User: How does a nanobody grip a site where acidic and basic side chains crowd around a few hydrophobic ones? The target is a thioredoxin family protein from Culicoidibacter larvae, possibly just one domain.

Target: MKNKIVIITNKLPIIILIRSIRRSKIMQTFNEQDAKDYISEHERVVIYVTTPFCGVCQSVKPLIGILAEAMEDVRFGEINLNLTPDLAKRYQISGAPTLLQFTYGELVQRVENFQNITQLYTTLERGFLK

Starting nanobody: QVQLVESGGGLVQAGGSLRLSCAVSGRIGSIATMGWFRQAPGKEREFVATIGWRSGSTLYADSVKGRFTISRDTAKNMVFLQMNSLKIEDTALYYCAVDVIIPPGGRLDEEFVDYWGQGTQVTVSS

Structure prediction before any mutation:
């Protein structure tokens, strides 16, 4: 029962995503300078914005981990909004959770709606096609 | 971690030309956006020009558009500002600036510049 929760979908990655979360390493948390460097050095980056003691952030984090495993050409990382004031001000981040999606160091979009993983996957995939 | 050294400033007559250079050293793999700011005596520092390090895309302040050209040489880690048709009001201390990521809108914002040079003086005489 450990590694198969089958979610019926037209997208096979969901089943693979659930299995991968049991084998994946934890998404790296960056300080502000390292986050900036990461954003500038890679083609496709997604930054998960959190705050301490955010219940919604904790509920969403497993979904982000699943996406990180499914989207192998995308670099995922995490920041603490309270410790990244430059990024918060620059991108006008009012709260957490938020995803920041970058292509070659340029912000493509902000995602603030985390209803389900299929919607998140589709949203990010469409953002990288632009 | 990034150091910026400007050069090429000096005294020039109105209508003349001058080329500023900015040598970049240190952790240059993180650089995404570079540009120039200037500060005239008694005035606030103002934006002059931006260049995207990878894209080569440029933006200019209206006051210098058509007269100044920003360029970069990624092999030599240099940024340049070619200043033509200089005016007395171009007299200022010129600063090289770096943002390690691409600013929203592509234009350097003084508030989010990560690294500044020490500046090079440009003086335009009548």
């Amino acid at each position: 029962m450990k590694n198969k929760i089958v979610i019926i979908t037209n997208k096979l990655p969901i089943i693979i995503l659930i299995r991968s979360i049991r084998r994946s390493k934890i998404m790296q948390t960056f300080n502000e300078q390292d986050a900036k460097d990461y954003i500038s050095e890679h083609e496709r980056v997604v930054i998960y914005v959190t705050t301490p003691f955010c219940g919604v952030c904790q509920s969403v984090k497993p979904l982000i981990g699943i996406l990180a495993e499914a989207m192998e050409d995308v670099r995922f990382g995490e920041i603490n909004l309270n410790l990244t004031p430059d990024l918060a001000k620059r991108y006008q981040i009012s709260g957490a959770p938020t995803l920041l999606q970058f292509t070659y160091g340029e912000l493509v979009q902000r995602v603030e709606n985390f209803q389900n993983i299929t919607q998140l996957y589709t949203t990010l995939e469409r953002g990288f096609l632009k | 971690q990034v150091q910026l050294v400007e050069s090429g400033g000096g005294l020039v007559q109105a209508g003349g030309s001058l080329r500023l250079s900015c040598a970049v050293s240190g952790r240059i793999g993180s650089i995404a956006t570079m540009g120039w700011f200037r500060q005239a005596p008694g005035k606030e520092r103002e934006f002059v020009a931006t260049i995207g390090w990878r894209s080569g895309s440029t933006l200019y302040a209206d006051s210098v558009k058509g007269r100044f050209t920003i360029s970069r040489d990624t092999a030599k880690n240099m940024v340049f500002l070619q200043m033509n048709s200089l005016k007395i009001e171009d007299t200022a201390l010129y600063y090289c600036a770096v943002d390690v990521i691409i600013p929203p809108g592509g234009r350097l914002d003084e508030e989010f510049v990560d690294y500044w040079g020490q500046g090079t003086q440009v003086t335009v005489s009548s």

Advisor: It has to compensate for the water it strips from charged groups while fitting against nonpolar surfaces. All structures and outcomes here are model predictions, plausible but unverified. Numbering is sequential along each chain, without an antibody scheme. Every replacement is in the nanobody, and each candidate is compared with the template, the best design so far.

User: In CDR3, Ile101 rests against target Lys36, Ile39, Arg90 and Tyr91. Does isoleucine 101 to leucine undermine what the template does well?

Advisor: No, it is predicted to build on it, and becomes the template. Leucine keeps those contacts except Tyr91, while binder Phe112 loses a backbone hydrogen bond to Arg90. The contacts don't explain the gain.

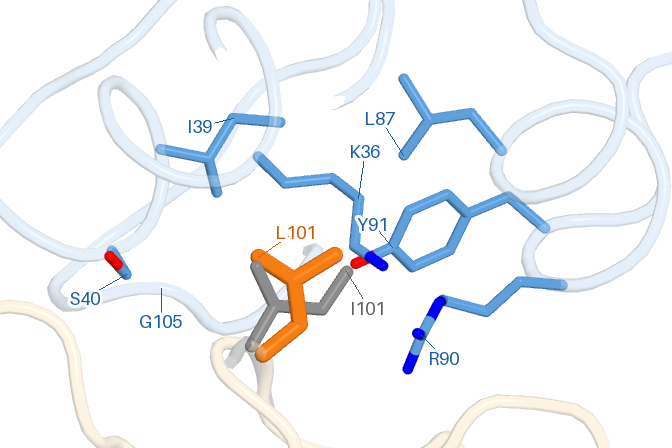
Isoleucine 101 to leucine near target Lys36, Ile39 and Arg90, with the old side chain gray, the new one orange and the target blue. In every panel, a dashed line is a polar contact in that particular model; some don't hold up in repeat predictions, and the text doesn't count them.

User: Neighboring Ile102 touches target Gly105 and Glu106. Does isoleucine 102 to phenylalanine gain or lose affinity?

Advisor: It loses predicted affinity. The ring touches Glu106 but leaves Gly105, perhaps fitting this loop edge less closely in this template.

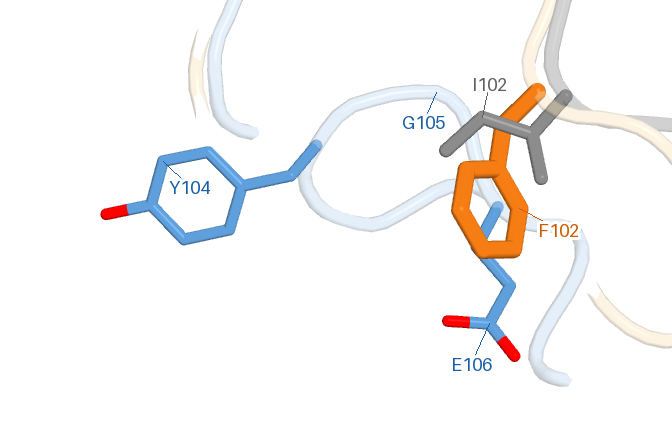
Isoleucine 102 to phenylalanine beside target Tyr104, Gly105 and Glu106.

User: CDR3's Pro104 lies against target Arg90. Rate proline 104 to tryptophan: helps, hurts or neutral?

Advisor: It hurts badly in the model, leaving no reliable binding arrangement. Tryptophan adds bulk and removes proline's backbone restraint, either of which could disturb the loop.

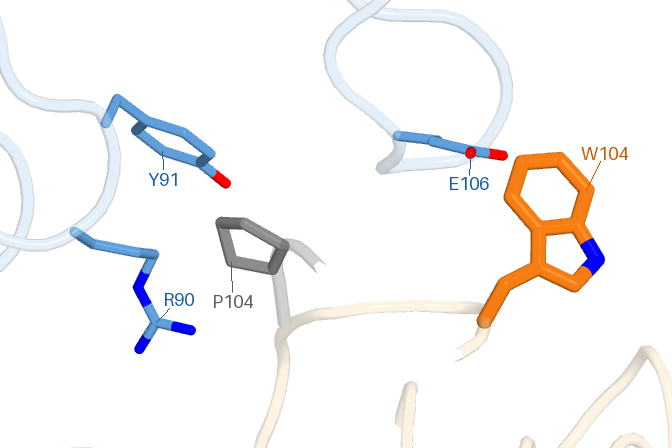
Proline 104 to tryptophan, overlaid on the earlier pose, near target Arg90, Tyr91 and Glu106.

User: Asp99 in CDR3 forms a salt bridge with target Arg90. With aspartate 99 to asparagine, is binding tightened or loosened?

Advisor: Greatly loosened, by the look of the prediction, with no trustworthy pose. Asparagine is similar in size but neutral, which suggests that the charge matters.

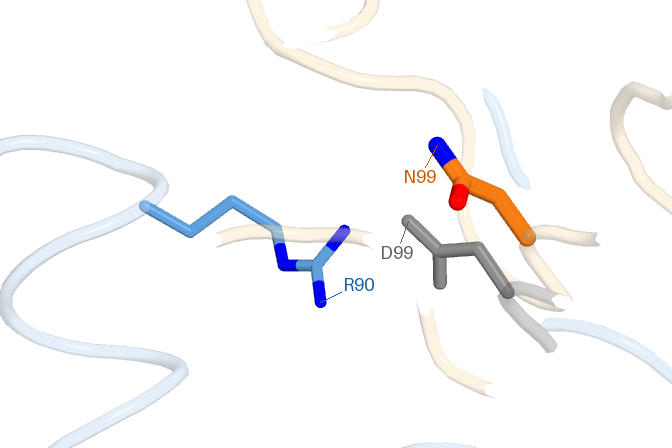
Aspartate 99 to asparagine beside target Arg90.

User: Does aspartate 99 to tryptophan, at that same salt bridge, undermine the template?

Advisor: Yes, severely, in the prediction, and docking is again uncertain. An aromatic ring can stack against arginine, but apparently cannot stand in for this carboxylate.

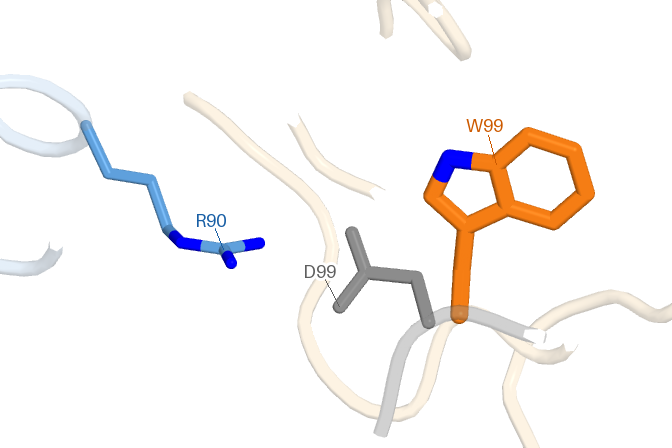
Aspartate 99 to tryptophan beside target Arg90.

User: Next come serine 30 to arginine, leucine 101 to arginine and phenylalanine 112 to leucine together. CDR1's Ser30 has no steady contact, Leu101 touches target Lys36, Ile39 and Arg90, and CDR3's Phe112 touches target Asp86, Lys89 and Arg90. Is affinity gained or lost?

Advisor: Much predicted affinity is lost, and no convincing complex emerges. Arginine at 101 could be repelled by Lys36 and Arg90, though no replacement can be blamed individually.

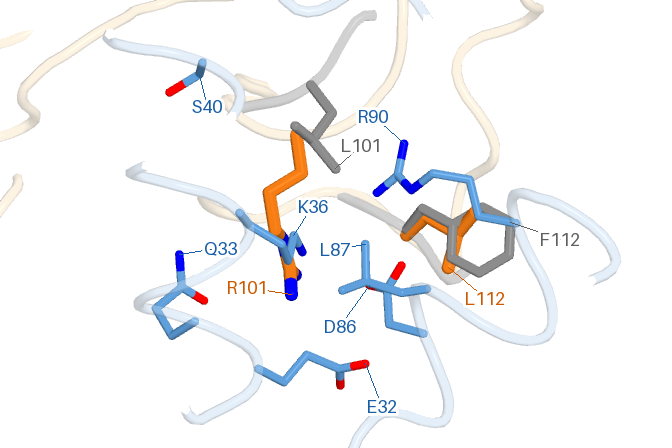
Leucine 101 to arginine and phenylalanine 112 to leucine, overlaid on the earlier pose, near target Lys36, Asp86 and Arg90.

User: Rate serine 30 to tryptophan, isoleucine 102 to phenylalanine and glutamate 111 to tryptophan, combined. Ser30 lacks a steady partner, Ile102 touches target Gly105 and Glu106, and CDR3's Glu111 forms a salt bridge with target Lys89.

Advisor: The set is predicted to help, and all three enter the template. Trp30 meets target Tyr104, Phe102's backbone hydrogen-bonds to Arg90, and Trp111 trades the salt bridge for packing against target Pro85 and Lys89. Added aromatic surface may be responsible, but the credit cannot be divided, and Phe102 alone is unfavorable in the earlier template.

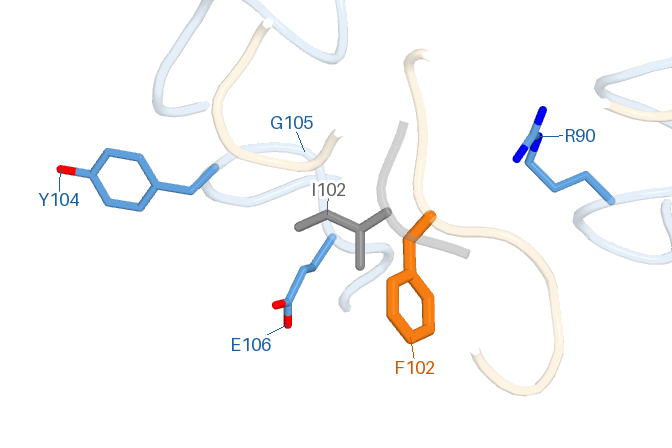
Isoleucine 102 to phenylalanine near target Arg90, Tyr104, Gly105 and Glu106.

User: Ile31 in CDR1 contacts target Gly105 and Glu106. With isoleucine 31 to serine, is binding tightened or loosened?

Advisor: Tightened considerably, the model suggests, so Ser31 is carried forward. It still touches Gly105 and now hydrogen-bonds to target Ser40, as do the backbones of binder Trp30 and Val100. A small polar side chain probably lets both loops settle around that serine.

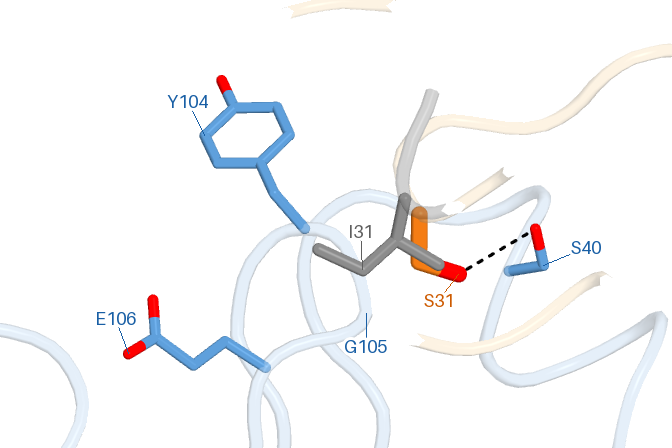
Isoleucine 31 to serine near target Ser40, Gly105 and Glu106.

User: Leu101 now touches target Lys36, Ile39, Ser40 and Arg90, Trp111 touches Lys89, and Phe112 touches Asp86, Lys89 and Arg90. Do leucine 101 to isoleucine, tryptophan 111 to phenylalanine and phenylalanine 112 to leucine together undermine the template?

Advisor: Yes, heavily: the model cannot place this candidate with confidence. All three remain hydrophobic, so shape and size probably matter, although their effects are inseparable.

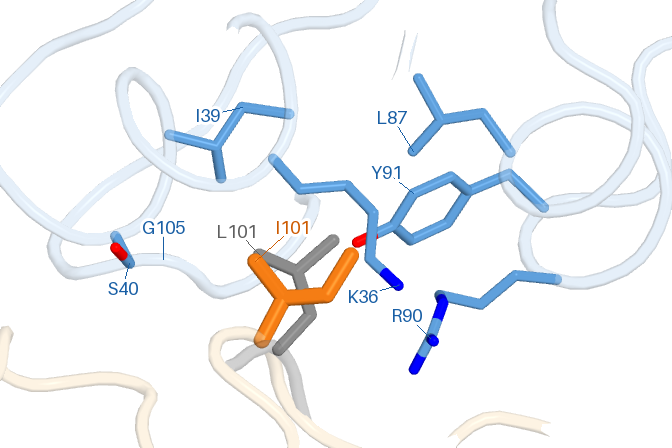
Leucine 101 to isoleucine among target Lys36, Ile39, Ser40 and Arg90.

User: Does leucine 101 to methionine, amid those same neighbors, gain or lose affinity?

Advisor: It loses predicted affinity. Methionine reaches target Leu87 and Tyr91 but leaves Ser40, and the hydrogen bonds from binder Ser31 and Val100 to Ser40 disappear. The longer chain may shift the loops, costing more than the extra packing returns.

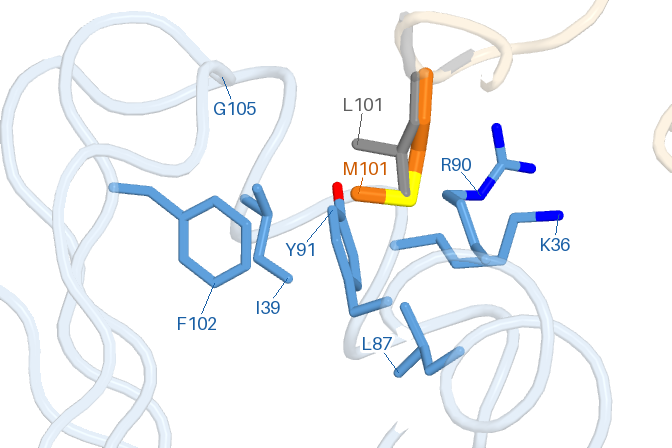
Leucine 101 to methionine among target Lys36, Ile39, Leu87, Arg90 and Tyr91.

User: CDR1's Gly29 only grazes target Ser40 and Glu41. Rate glycine 29 to glutamine.

Advisor: It hurts greatly in the prediction. Glutamine lies against both, but binder Arg27 and Trp30 stop packing against Glu41, and Trp30 loses its backbone hydrogen bond to Ser40. Glycine's smallness or flexibility probably allows the close approach.

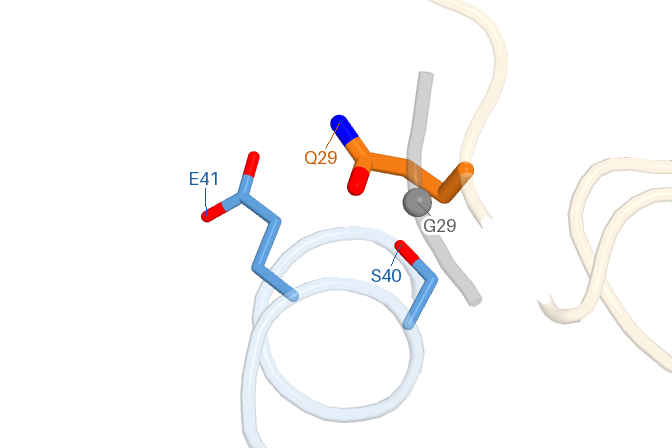
Glycine 29 to glutamine beside target Ser40 and Glu41.

User: Consider tryptophan 30 to serine, serine 31 to isoleucine and leucine 101 to isoleucine. Trp30 and Ser31 hydrogen-bond to target Ser40, Trp30 also touches target Glu41, His42 and Tyr104, and Leu101 sits between Lys36 and Arg90. Is binding tightened or loosened?

Advisor: Sharply loosened, it appears, with no dependable modelled pose. These reversions together probably dismantle the arrangement around Ser40.

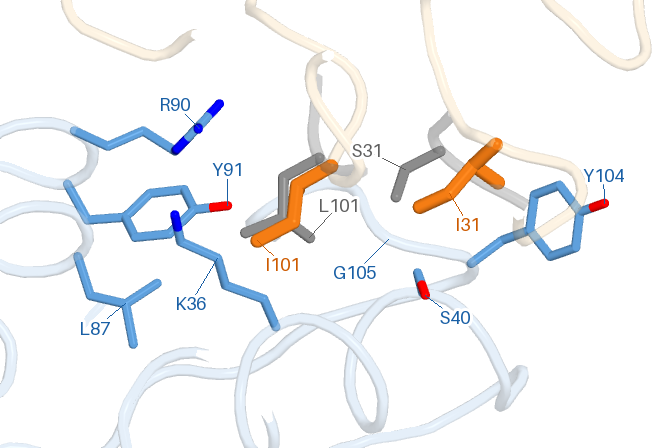
Leucine 101 to isoleucine and serine 31 to isoleucine near target Lys36, Ser40, Arg90 and Gly105.

User: Phe112 lies against target Asp86, Lys89 and Arg90. Does phenylalanine 112 to tyrosine undermine the template?

Advisor: No, it keeps pace in the prediction, and the template stays unchanged. Tyrosine touches the same residues, suggesting that the ring does the work and the hydroxyl adds little.

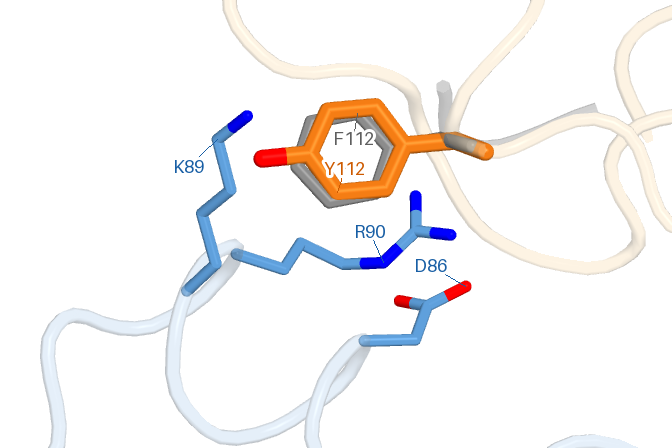
Phenylalanine 112 to tyrosine against target Asp86, Lys89 and Arg90.

User: Tyr115, ending CDR3, just brushes target Gln33 and Asp37. Does tyrosine 115 to methionine gain or lose affinity?

Advisor: Neither; predicted affinity is about the same, and the template keeps tyrosine. Methionine makes no lasting contact, so this position seems peripheral.

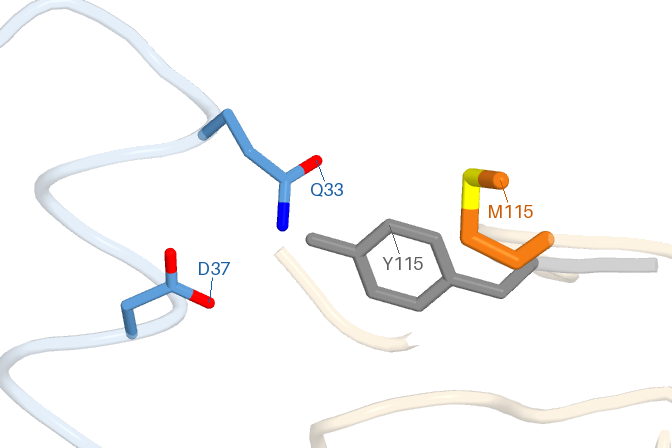
Tyrosine 115 to methionine near target Gln33 and Asp37.

User: Rate leucine 101 to aspartate, where leucine contacts target Lys36, Ile39, Ser40 and Arg90.

Advisor: It hurts severely in the model, which finds no credible pose. Despite the basic neighbors, this spot is probably lined by Ile39 and the hydrocarbon stems of lysine and arginine, making a carboxylate costly to bury.

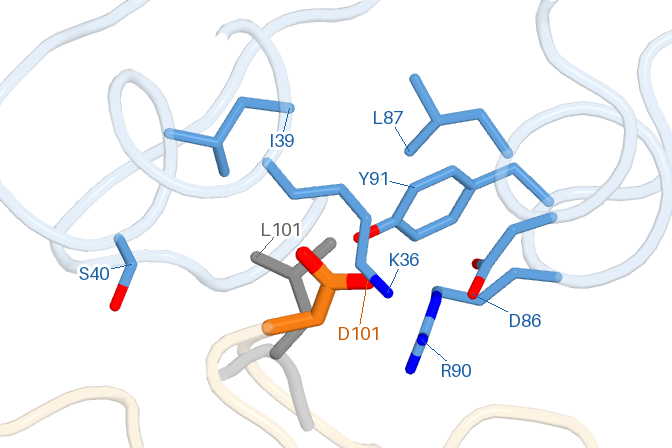
Leucine 101 to aspartate, overlaid on the earlier pose, among target Lys36, Ile39 and Arg90.

User: With phenylalanine 112 to serine, replacing the ring against target Asp86, Lys89 and Arg90, is binding tightened or loosened?

Advisor: Much loosened, by the look of the model. Ser112's backbone hydrogen-bonds to target Lys36, binder Asp99 gains a salt bridge there, and binder Asp114 hydrogen-bonds to target Gln33. But the ring's packing is gone, and Trp30 loses its hold on target Ser40 and Glu41. The nanobody seems to shift, and the new polar contacts do not compensate.

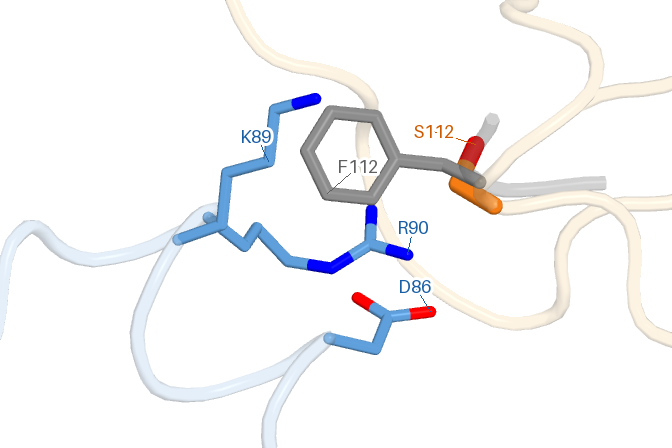
Phenylalanine 112 to serine near target Asp86, Lys89 and Arg90.

User: Do leucine 101 to isoleucine, proline 104 to alanine and tyrosine 115 to aspartate together undermine the template? Leu101 fills its spot by target Ile39, Pro104 touches target Arg90, and Tyr115 skims target Gln33 and Asp37.

Advisor: Yes, drastically, in the prediction, and the pose is unresolved. Altered packing, a looser loop or repulsion from Asp37 could each contribute.

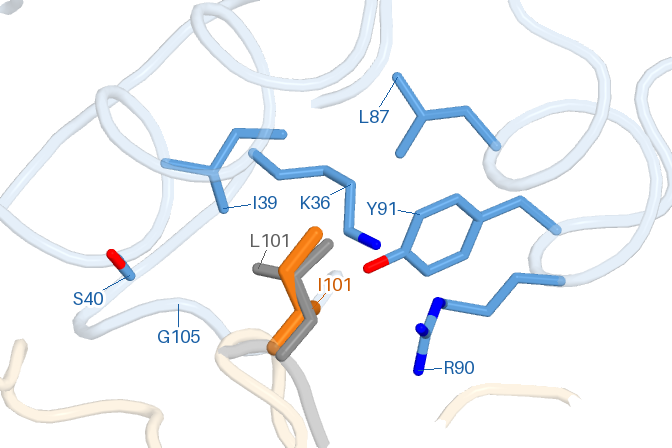
Leucine 101 to isoleucine near target Lys36, Ile39, Arg90 and Tyr91.

User: Which design comes out best, and what does this target want?

Advisor: The best carries Trp30, Ser31, Leu101, Phe102 and Trp111. It is predicted to bind far better than the start, with a confidently modelled interface.

Final nanobody: QVQLVESGGGLVQAGGSLRLSCAVSGRIGWSATMGWFRQAPGKEREFVATIGWRSGSTLYADSVKGRFTISRDTAKNMVFLQMNSLKIEDTALYYCAVDVLFPPGGRLDEWFVDYWGQGTQVTVSS

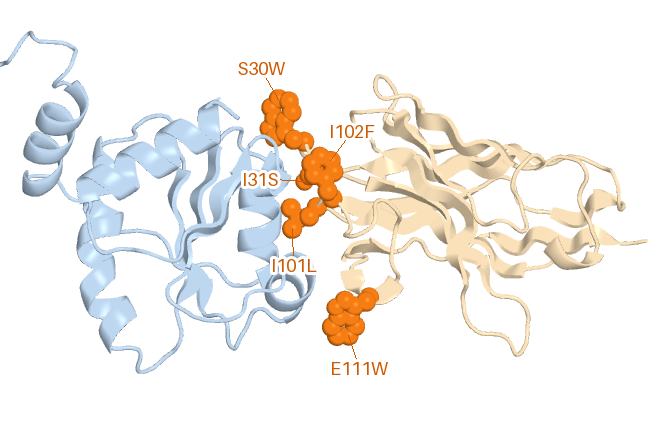
The whole final complex, with the target pale blue, the nanobody pale orange and side chains that differ from the start as orange spheres.

The predictions favor an interface built around target Arg90 and Ser40. Facing Arg90, they favor a negative charge at binder position 99, leucine at 101, proline at 104, and phenylalanine or tyrosine at 112. Near Ser40, they favor glycine at 29 and a small hydrogen-bonding serine at 31, with the backbones of 30 and 100 close enough to bond too.

Trp30, Phe102 and Trp111 are supported as a group. Binder Arg27 and Asp114 form salt bridges with target Glu41 and Lys36, but are never varied, and position 115 tolerates methionine.

The predictions argue against neutralizing 99, putting a charge or a longer chain at 101, adding bulk at 29 or 104, and removing the ring at 112. Extra contacts appear to be a poor trade when they cost the hydrogen bonds to target Ser40.